User: The target is a MerR family DNA-binding transcriptional regulator from Enterococcus avium, possibly a single domain of it.

Target sequence: MTKGNIYRVIDLARMFAVHPNTIRLYEKLSYISKAQRSKNGYREFTELHVLQLQICRKIFGYPFTKRAIRKTGDALLHAIAKQDWQMSQRRYEDYIAAIRNEIQLAEQAGKILLDWSNTSNTQDDNTEEKRYNRKEVAEIFGVTVEAVRNWERNGPSMQIIANQRRLLTIRRKC

Starting minibinder: DDDDDDDEDDPDDDIVIEVYERFEERFLNSDDDDSSQVAFSLIWQFLRLYLDSGDEESLEAAAELLDAMD

Backbone model:
């Protein structure tokens, strides 16, 4: 009946502003349904695949990922790719719950940071926590305050800082 | 060059799939260690940049970060 248009890999890549390899990767990973093949062997996609890709792009659109969000997002995409709509509804509810939990955690972290900033503006910390400020730690160990900040992180922290700068450089040049 | 050759398997597909699967396996099986989770977030950002633009340096950066976590 009213199936709409037939799309090729390049059509979808242009539509979603992604590399053509992304379309093939999503099919190989079962995030979208397998495409029918033309007589010449080329993939033929339908409006259902456009919907599936819209959902993929929304789920994979976040700049970082948390394990619960990834697991529930993957389960949702697989259910949609299988066209199991009853399971898809359940997986959507799971995914939304994971997102809401992360928002709550981020708000709690933001509140802690604001409280810390307000406490740092006061002259006196009421610490039974035996906290040393960065300047005190620097004096104890004979290092700079910047070195103490680096010590608050594990070894991957230095690799991470370097790669954040690398990411920003690539984004500016692109 | 035909309009249709974009549909054929690219020799680089195996590399991209390998990096993606290494990321997914390690991330989904990881502990809730905060330093590892920051690294996974960076790897994902590089993978997204590659998936959006085809920038090969981003794919290399993702792979290098995964190697550093071994």
């Amino acid at each position: 009946m009213t199936k709409g248009n037939i799309y090729r890999v390049i059509d979808l890549a242009r539509m979603f502003a992604v590399h053509p390899n992304t379309i093939r990767l999503y099919e190989k990973l079962s995030y979208i349904s397998k495409a029918q093949r033309s007589k010449n062997g080329y993939r033929e996609f339908t409006e259902l695949h456009v919907l599936q890709l819209q959902i993929c792009r929304k789920i994979f659109g976040y700049p970082f990922t948390k394990r619960a969000i990834r697991k529930t997002g993957d389960a949702l995409l697989h259910a949609i790719a299988k066209q199991d709509w009853q399971m898809s509804q359940r997986r959507y509810e799971d995914y939304i719950a994971a997102i809401r939990n992360e928002i709550q955690l981020a708000e709690q972290a933001g509140k802690i940071l604001l409280d810390w900033s307000n406490t740092s503006n006061t002259q006196d910390d009421n610490t039974e926590e035996k906290r040393y400020n960065r300047k005190e730690v620097a004096e104890i160990f004979g290092v700079t305050v910047e070195a103490v900040r680096n010590w608050e992180r594990n070894g991957p922290s230095m690799q991470i800082i370097a790669n954040q700068r690398r990411l920003l450089t690539i984004r500016r040049k692109c | 060059d035909d309009d249709d050759d974009d549909d054929e398997d690219d020799p680089d597909d195996d590399i991209v799939i390998e990096v993606y699967e290494r990321f997914e396996e390690r991330f989904l099986n990881s502990d809730d260690d905060d330093s590892s989770q920051v690294a996974f977030s960076l790897i994902w950002q590089f993978l997204r940049l590659y998936l959006d633009s085809g920038d090969e340096e981003s794919l290399e950066a993702a792979a290098e970060l995964l190697d550093a976590m071994d």

Expert: Every structure and binding effect here is computed rather than measured.

User: The first trial makes D4N and L28F. Binder D4, in a loop, rests on target Y42, and L28, in helix 1, on target R70 and K71. True or false: the variant is predicted to bind less tightly than the parent, here the starting design.

Expert: True, it is predicted to bind less tightly, so the parent stays. N4 has no steady contact, while F28 keeps leucine's partners. Either the lost contact or the bulkier ring could be responsible.

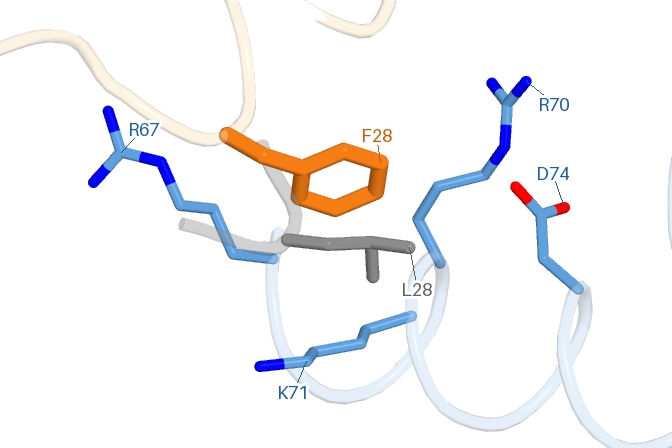
Binder L28F beside target R67, R70, K71 and D74, with the old side chain gray, the new one orange and target residues blue. Only one of the repeated predictions is pictured each time, with dashes for its possible hydrogen bonds; only those that persist from model to model count as bonds in the text.

User: Binder V38, in helix 2, lies against target I160. True or false: V38N would outperform the parent in predicted binding.

Expert: False, the two would roughly tie, and the parent stays. N38 finds no lasting partner, the pose shifts, and helix 2 loses contacts with target Q164, L167 and R171. That patch appears to contribute little.

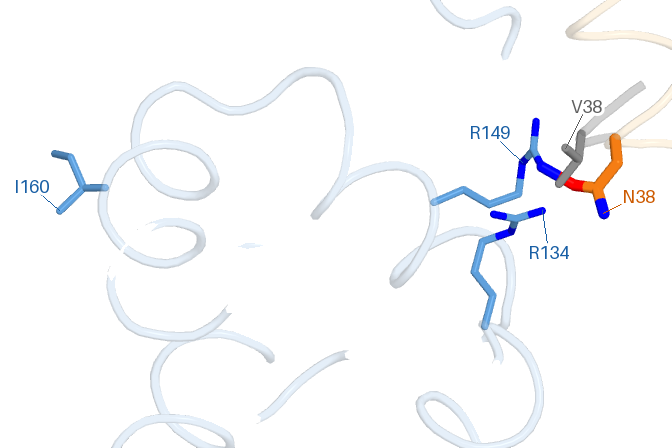
Binder V38N with target R134, R149 and I160.

User: Binder F23, in helix 1, grazes target R70, and the backbone of loop residue S30 hydrogen-bonds to target R67. Do F23S and S30N make the modelled binder stick better?

Expert: No, they make predicted binding far worse and are dropped. No reliable pose emerges, so there are no new contacts to read. Losing the aromatic ring may undermine the binder's own packing, but neither substitution is isolated.

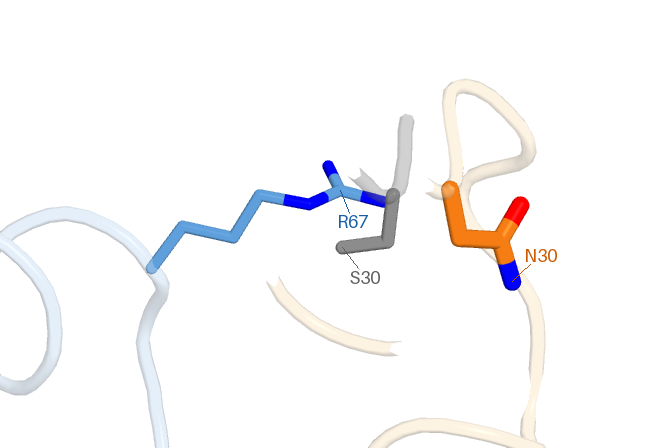
Binder S30N with target R67.

User: Binder E24, in helix 1, hydrogen-bonds to target Y31 and sits near the like-charged target D74. Binder R48, in helix 2, touches target G61 and hydrogen-bonds to the backbone of target F60, G61 and Y62. Would E24K with R48K tighten or loosen the predicted grip?

Expert: Neither, likely, so the parent stays. In a shifted pose, K24 forms a salt bridge with target D74, while K48 only brushes target F60. A gain at one position may cancel a loss at the other.

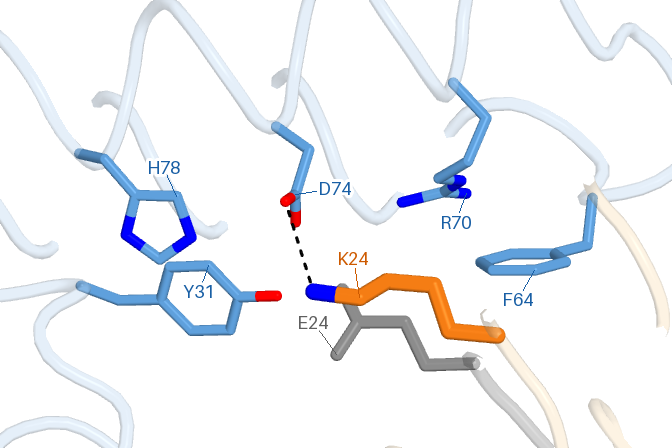
Binder E24K with target Y31, F64, R70, D74 and H78.

User: Now R48K comes alone, replacing that same backbone-bonding arginine. True or false: the variant is predicted to bind less tightly than the parent.

Expert: True, predicted binding is weaker, and the parent stays. The model cannot place the binder with confidence. Lysine keeps the charge but lacks arginine's broad guanidinium group, which can reach several backbone carbonyls at once. This suggests E24K compensates in the previous trial.

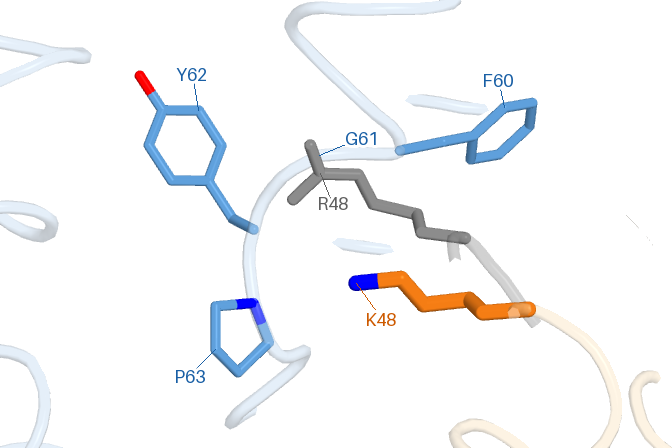
Binder R48K with target F60, G61, Y62 and P63.

User: Next are E24N and L51M. Binder E24 still sits by target Y31 and D74, and L51, in helix 2, touches target T22 and hydrogen-bonds to it through its backbone. True or false: the variant would outperform the parent in predicted binding.

Expert: True, it would outperform it, and becomes the parent. N24 hydrogen-bonds to target R70 and D74. M51 keeps T22, reaches target L25 and Y26, and makes a backbone-to-backbone hydrogen bond with target H19. Relief of charge repulsion and methionine's flexible reach may both help, though their shares are unknown.

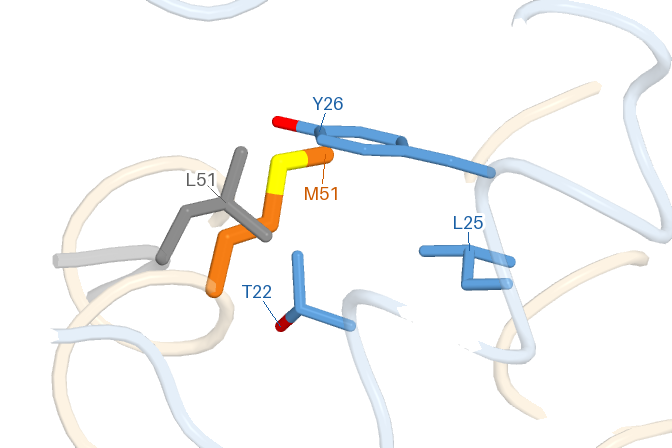
Binder L51M with target T22, L25 and Y26.

User: Binder loop residue E8 skims target R24, and I17, in helix 1, leans on target K28. Do E8D and I17E improve the modelled binding?

Expert: No, predicted binding stays roughly where it is, and neither is kept. D8 has no steady partner. E17 touches target L25 and forms a salt bridge with K28, but binder D9 and D13 lose theirs to that lysine, so the new bridge probably just replaces existing ones.

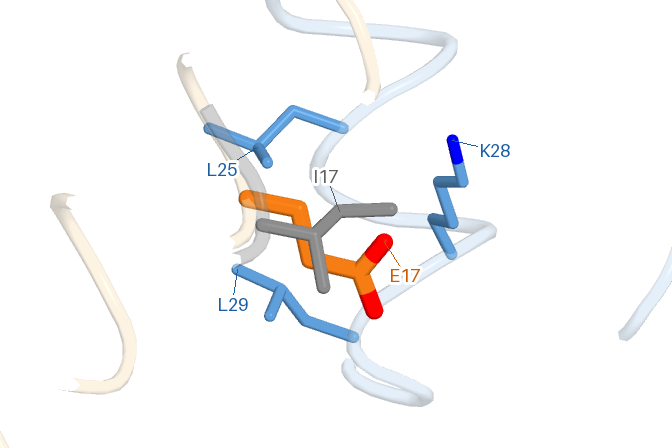
Binder I17E with target L25, K28 and L29.

User: Two binder loop residues change, in D7Q and D34R. D7 touches target V9, Y42 and R43, holding R43 by hydrogen bonds and a salt bridge, and D34 touches target T144. Would the predicted grip tighten or loosen?

Expert: Neither, likely, and the parent stays. Q7 lies against target G41, and R34 against target G142 and V143. Giving up so much at R43 without a net cost suggests these acidic loops can rearrange.

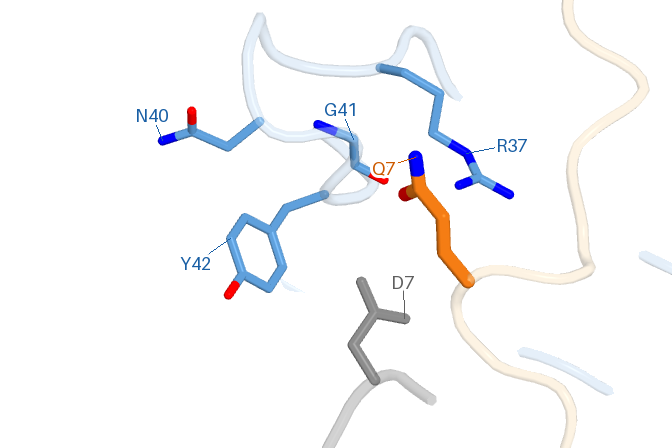
Binder D7Q with target R37, N40, G41 and Y42, the old binder laid onto the new pose.

User: Binder D13, in helix 1, hydrogen-bonds to target N21 and pairs with target K28, while loop residue D32 forms a salt bridge with target R67. True or false: with D13F and D32E, predicted binding is weaker than the parent's.

Expert: False, the variant is predicted to bind far more tightly and becomes the parent. F13 settles against target N21, R24 and L25, binder Y20 gains contact with L25, and E32 only grazes target R67. Covering that leucine and the arginine's hydrocarbon stem with a ring is a plausible cause, though D13F is not tested alone.

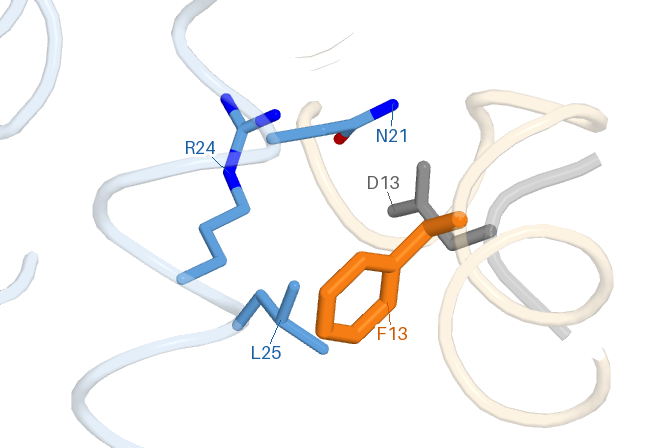
Binder D13F with target N21, R24 and L25, the old binder laid onto the new pose.

User: Binder F40, in helix 2, makes only glancing contact with target T65. True or false: F40I would outperform the parent in predicted binding.

Expert: False, it would underperform, so F40 stays. I40 has no steady target contact, which hardly explains the drop. Isoleucine, branched close to the backbone, may fit the binder's own helix less well.

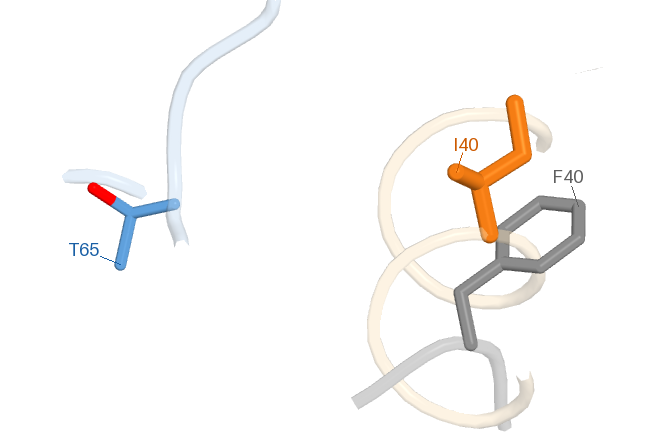
Binder F40I with target T65.

User: In the binder's loops, D7 now forms salt bridges with target R24 and R43, and G54 brushes target H19. Do D7E and G54T make the modelled binder stick better?

Expert: No, they make predicted binding far worse and are dropped. E7 scarcely reaches the arginines, T54 presses on H19, and binder Y20 and W44 lose hydrogen bonds to target Y31 and Y62. Since D7Q is tolerated earlier, losing glycine's flexibility is a suspect, but an unproven one.

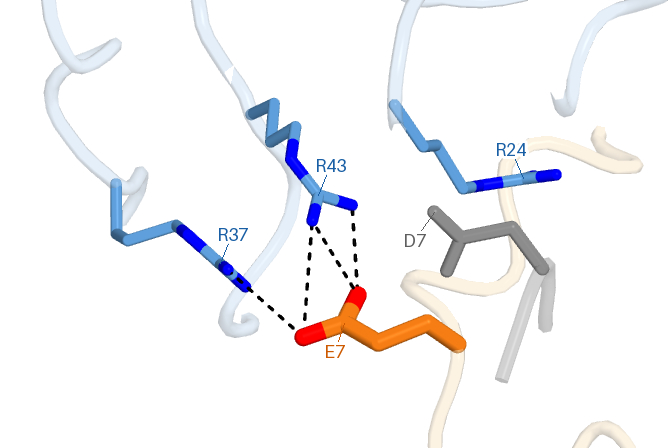
Binder D7E with target R24, R37 and R43.

User: Binder loop residue D31 lightly touches target R67, as binder F40 does target T65. Would D31W with F40D tighten or loosen the predicted grip?

Expert: Loosen it greatly, in the prediction, so the parent stays. No trustworthy pose is found. A charge at position 40 might disturb the binder's fold, though the added tryptophan could also be to blame.

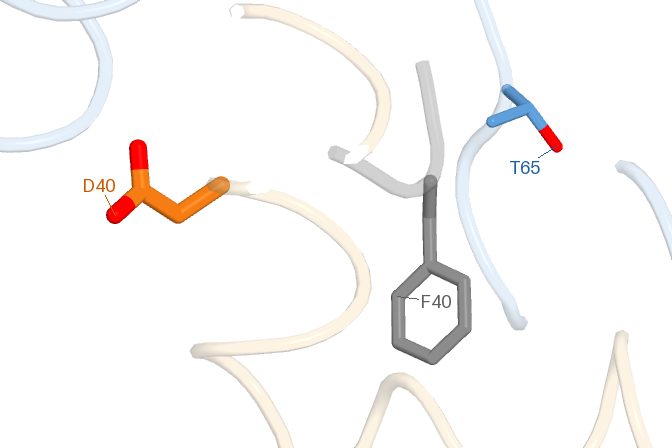
Binder F40D with target T65, the variant laid onto the earlier design's pose.

User: Binder F27, in helix 1, nestles among target T65, K66, R67 and R70. True or false: the F27L variant is predicted to bind less tightly than the parent.

Expert: False, it is predicted to bind more tightly and becomes the parent. L27 keeps the same partners, and binder N24 now lies against target R70. The smaller leucine may let the helix sit more snugly.

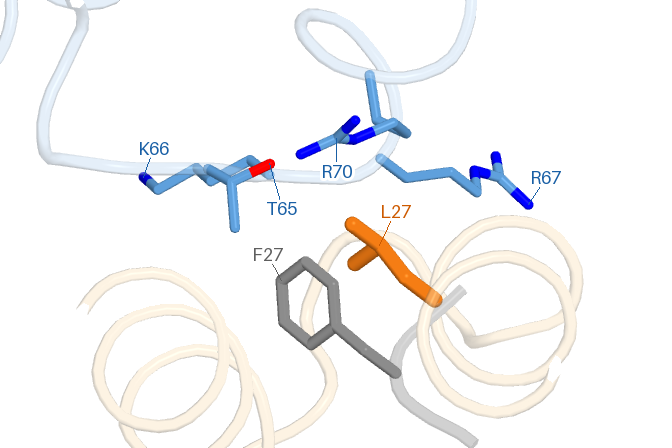
Binder F27L with target T65, K66, R67 and R70.

User: Binder L28 rests on target R70 and K71, and binder R48 hydrogen-bonds to the backbone of target F60 and G61. True or false: L28W with R48W would outperform the parent in predicted binding.

Expert: False, it would underperform by a wide margin, and both are dropped. W28 touches target R67 and K71. W48 lies on target R57, F60 and G61 without the backbone hydrogen bonds, and binder N24 loses its bond to target D74. Bulk seems a poor trade for these polar links, though neither substitution is isolated.

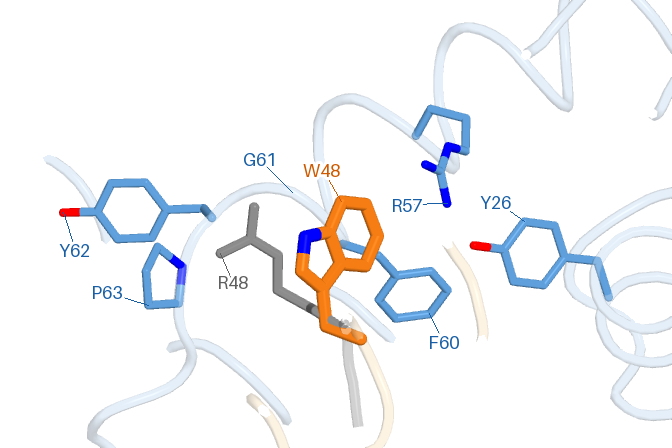
Binder R48W with target Y26, R57, F60, G61, Y62 and P63.

User: Binder F23, in helix 1, now rests against target T65. Does F23N improve the modelled binding?

Expert: No, it makes predicted binding far worse, so F23 stays. N23 makes no steady contact, and binder D52 loses its backbone hydrogen bond with target H19. Together with the F23S trial, this suggests the ring supports the binder's shape as well as touching the target.

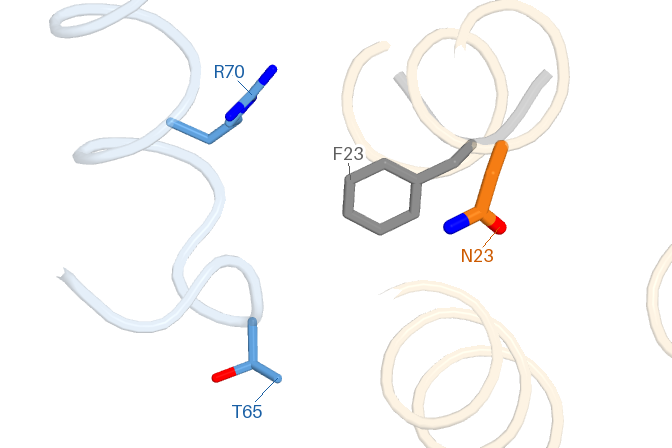
Binder F23N with target T65 and R70.

User: Binder S30 bonds to target R67 through its backbone, and binder F40 skims target T65. Would S30G with F40L tighten or loosen the predicted grip?

Expert: Neither, likely, and the parent stays. G30 keeps the bond, which needs no side chain, and L40 has no steady target contact. Leucine may suit the helix better than isoleucine or aspartate, unless S30G masks a cost.

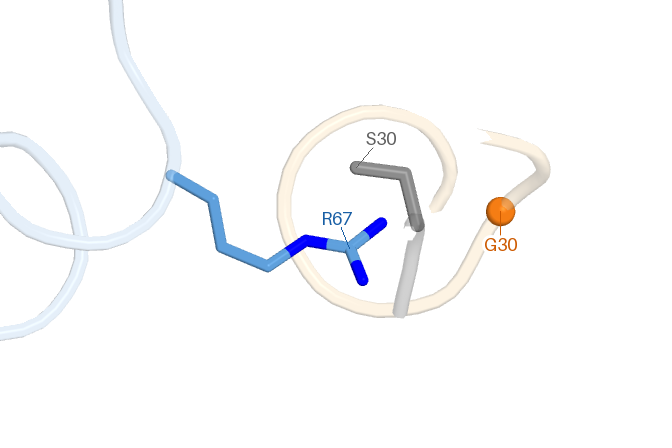
Binder S30G with target R67.

User: Binder L27 sits among target T65, K66, R67 and R70, while L42, in helix 2, has no steady partner. True or false: with L27I and L42F, predicted binding is weaker than the parent's.

Expert: True, it is predicted to be far weaker, and the parent stays. The pose shifts, leaving I27 just grazing target I103 and F42 against target Y62, while binder Y20 loses target L25. Isoleucine may fit poorly, or the new ring may favor another docking position.

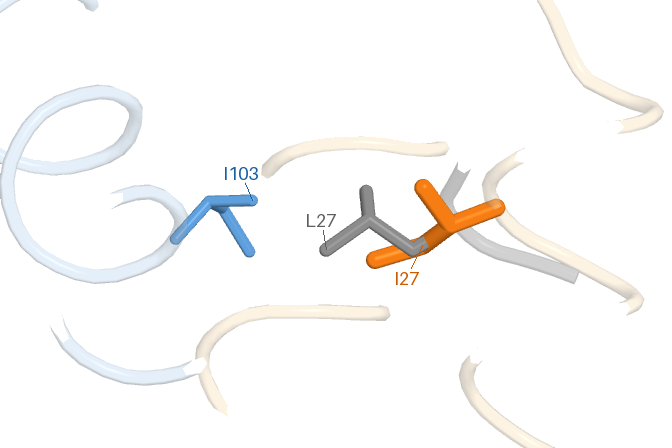
Binder L27I with target I103, the old binder laid onto the new pose.

User: Which design comes out best, and what does this target want from a binder?

Expert: The best carries D13F, E24N, F27L, D32E and L51M. It is predicted to bind far better than the start, with a confidently modelled interface.

Final sequence: DDDDDDDEDDPDFDIVIEVYERFNERLLNSDEDDSSQVAFSLIWQFLRLYMDSGDEESLEAAAELLDAMD

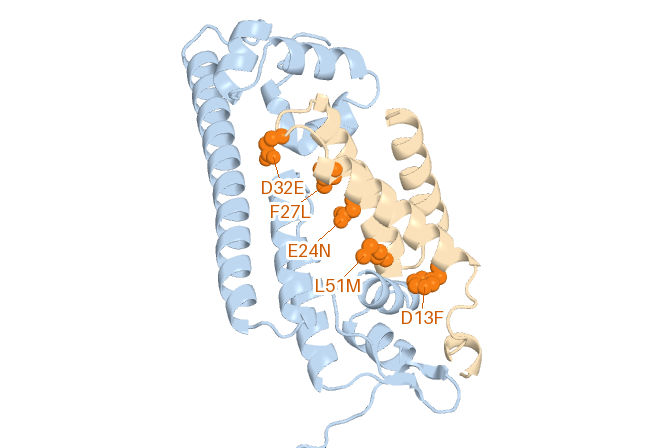
The final complex, with the target pale blue, the binder pale orange and side chains that differ from the start as orange spheres.

The predictions favor nonpolar cover around target L25, supplied by binder F13, I17, Y20 and M51. Along target T65 to K71 they favor leucines at binder 27 and 28 and phenylalanine at 23, with W44 reaching target F60 and R70. The favored polar links are binder R48 to the backbone of target F60 and G61, binder Y20 to target Y31 and R70, and a neutral hydrogen-bonding residue at binder 24, facing target D74. Acidic loop residues meet the target's arginines but seem to swap partners readily.

The predictions argue against small polar residues at binder 23, isoleucine at 40 and replacing R48. Less certainly, because they come paired with other substitutions, they disfavor aromatics at 28 or 42, isoleucine at 27, aspartate at 40 and threonine at 54.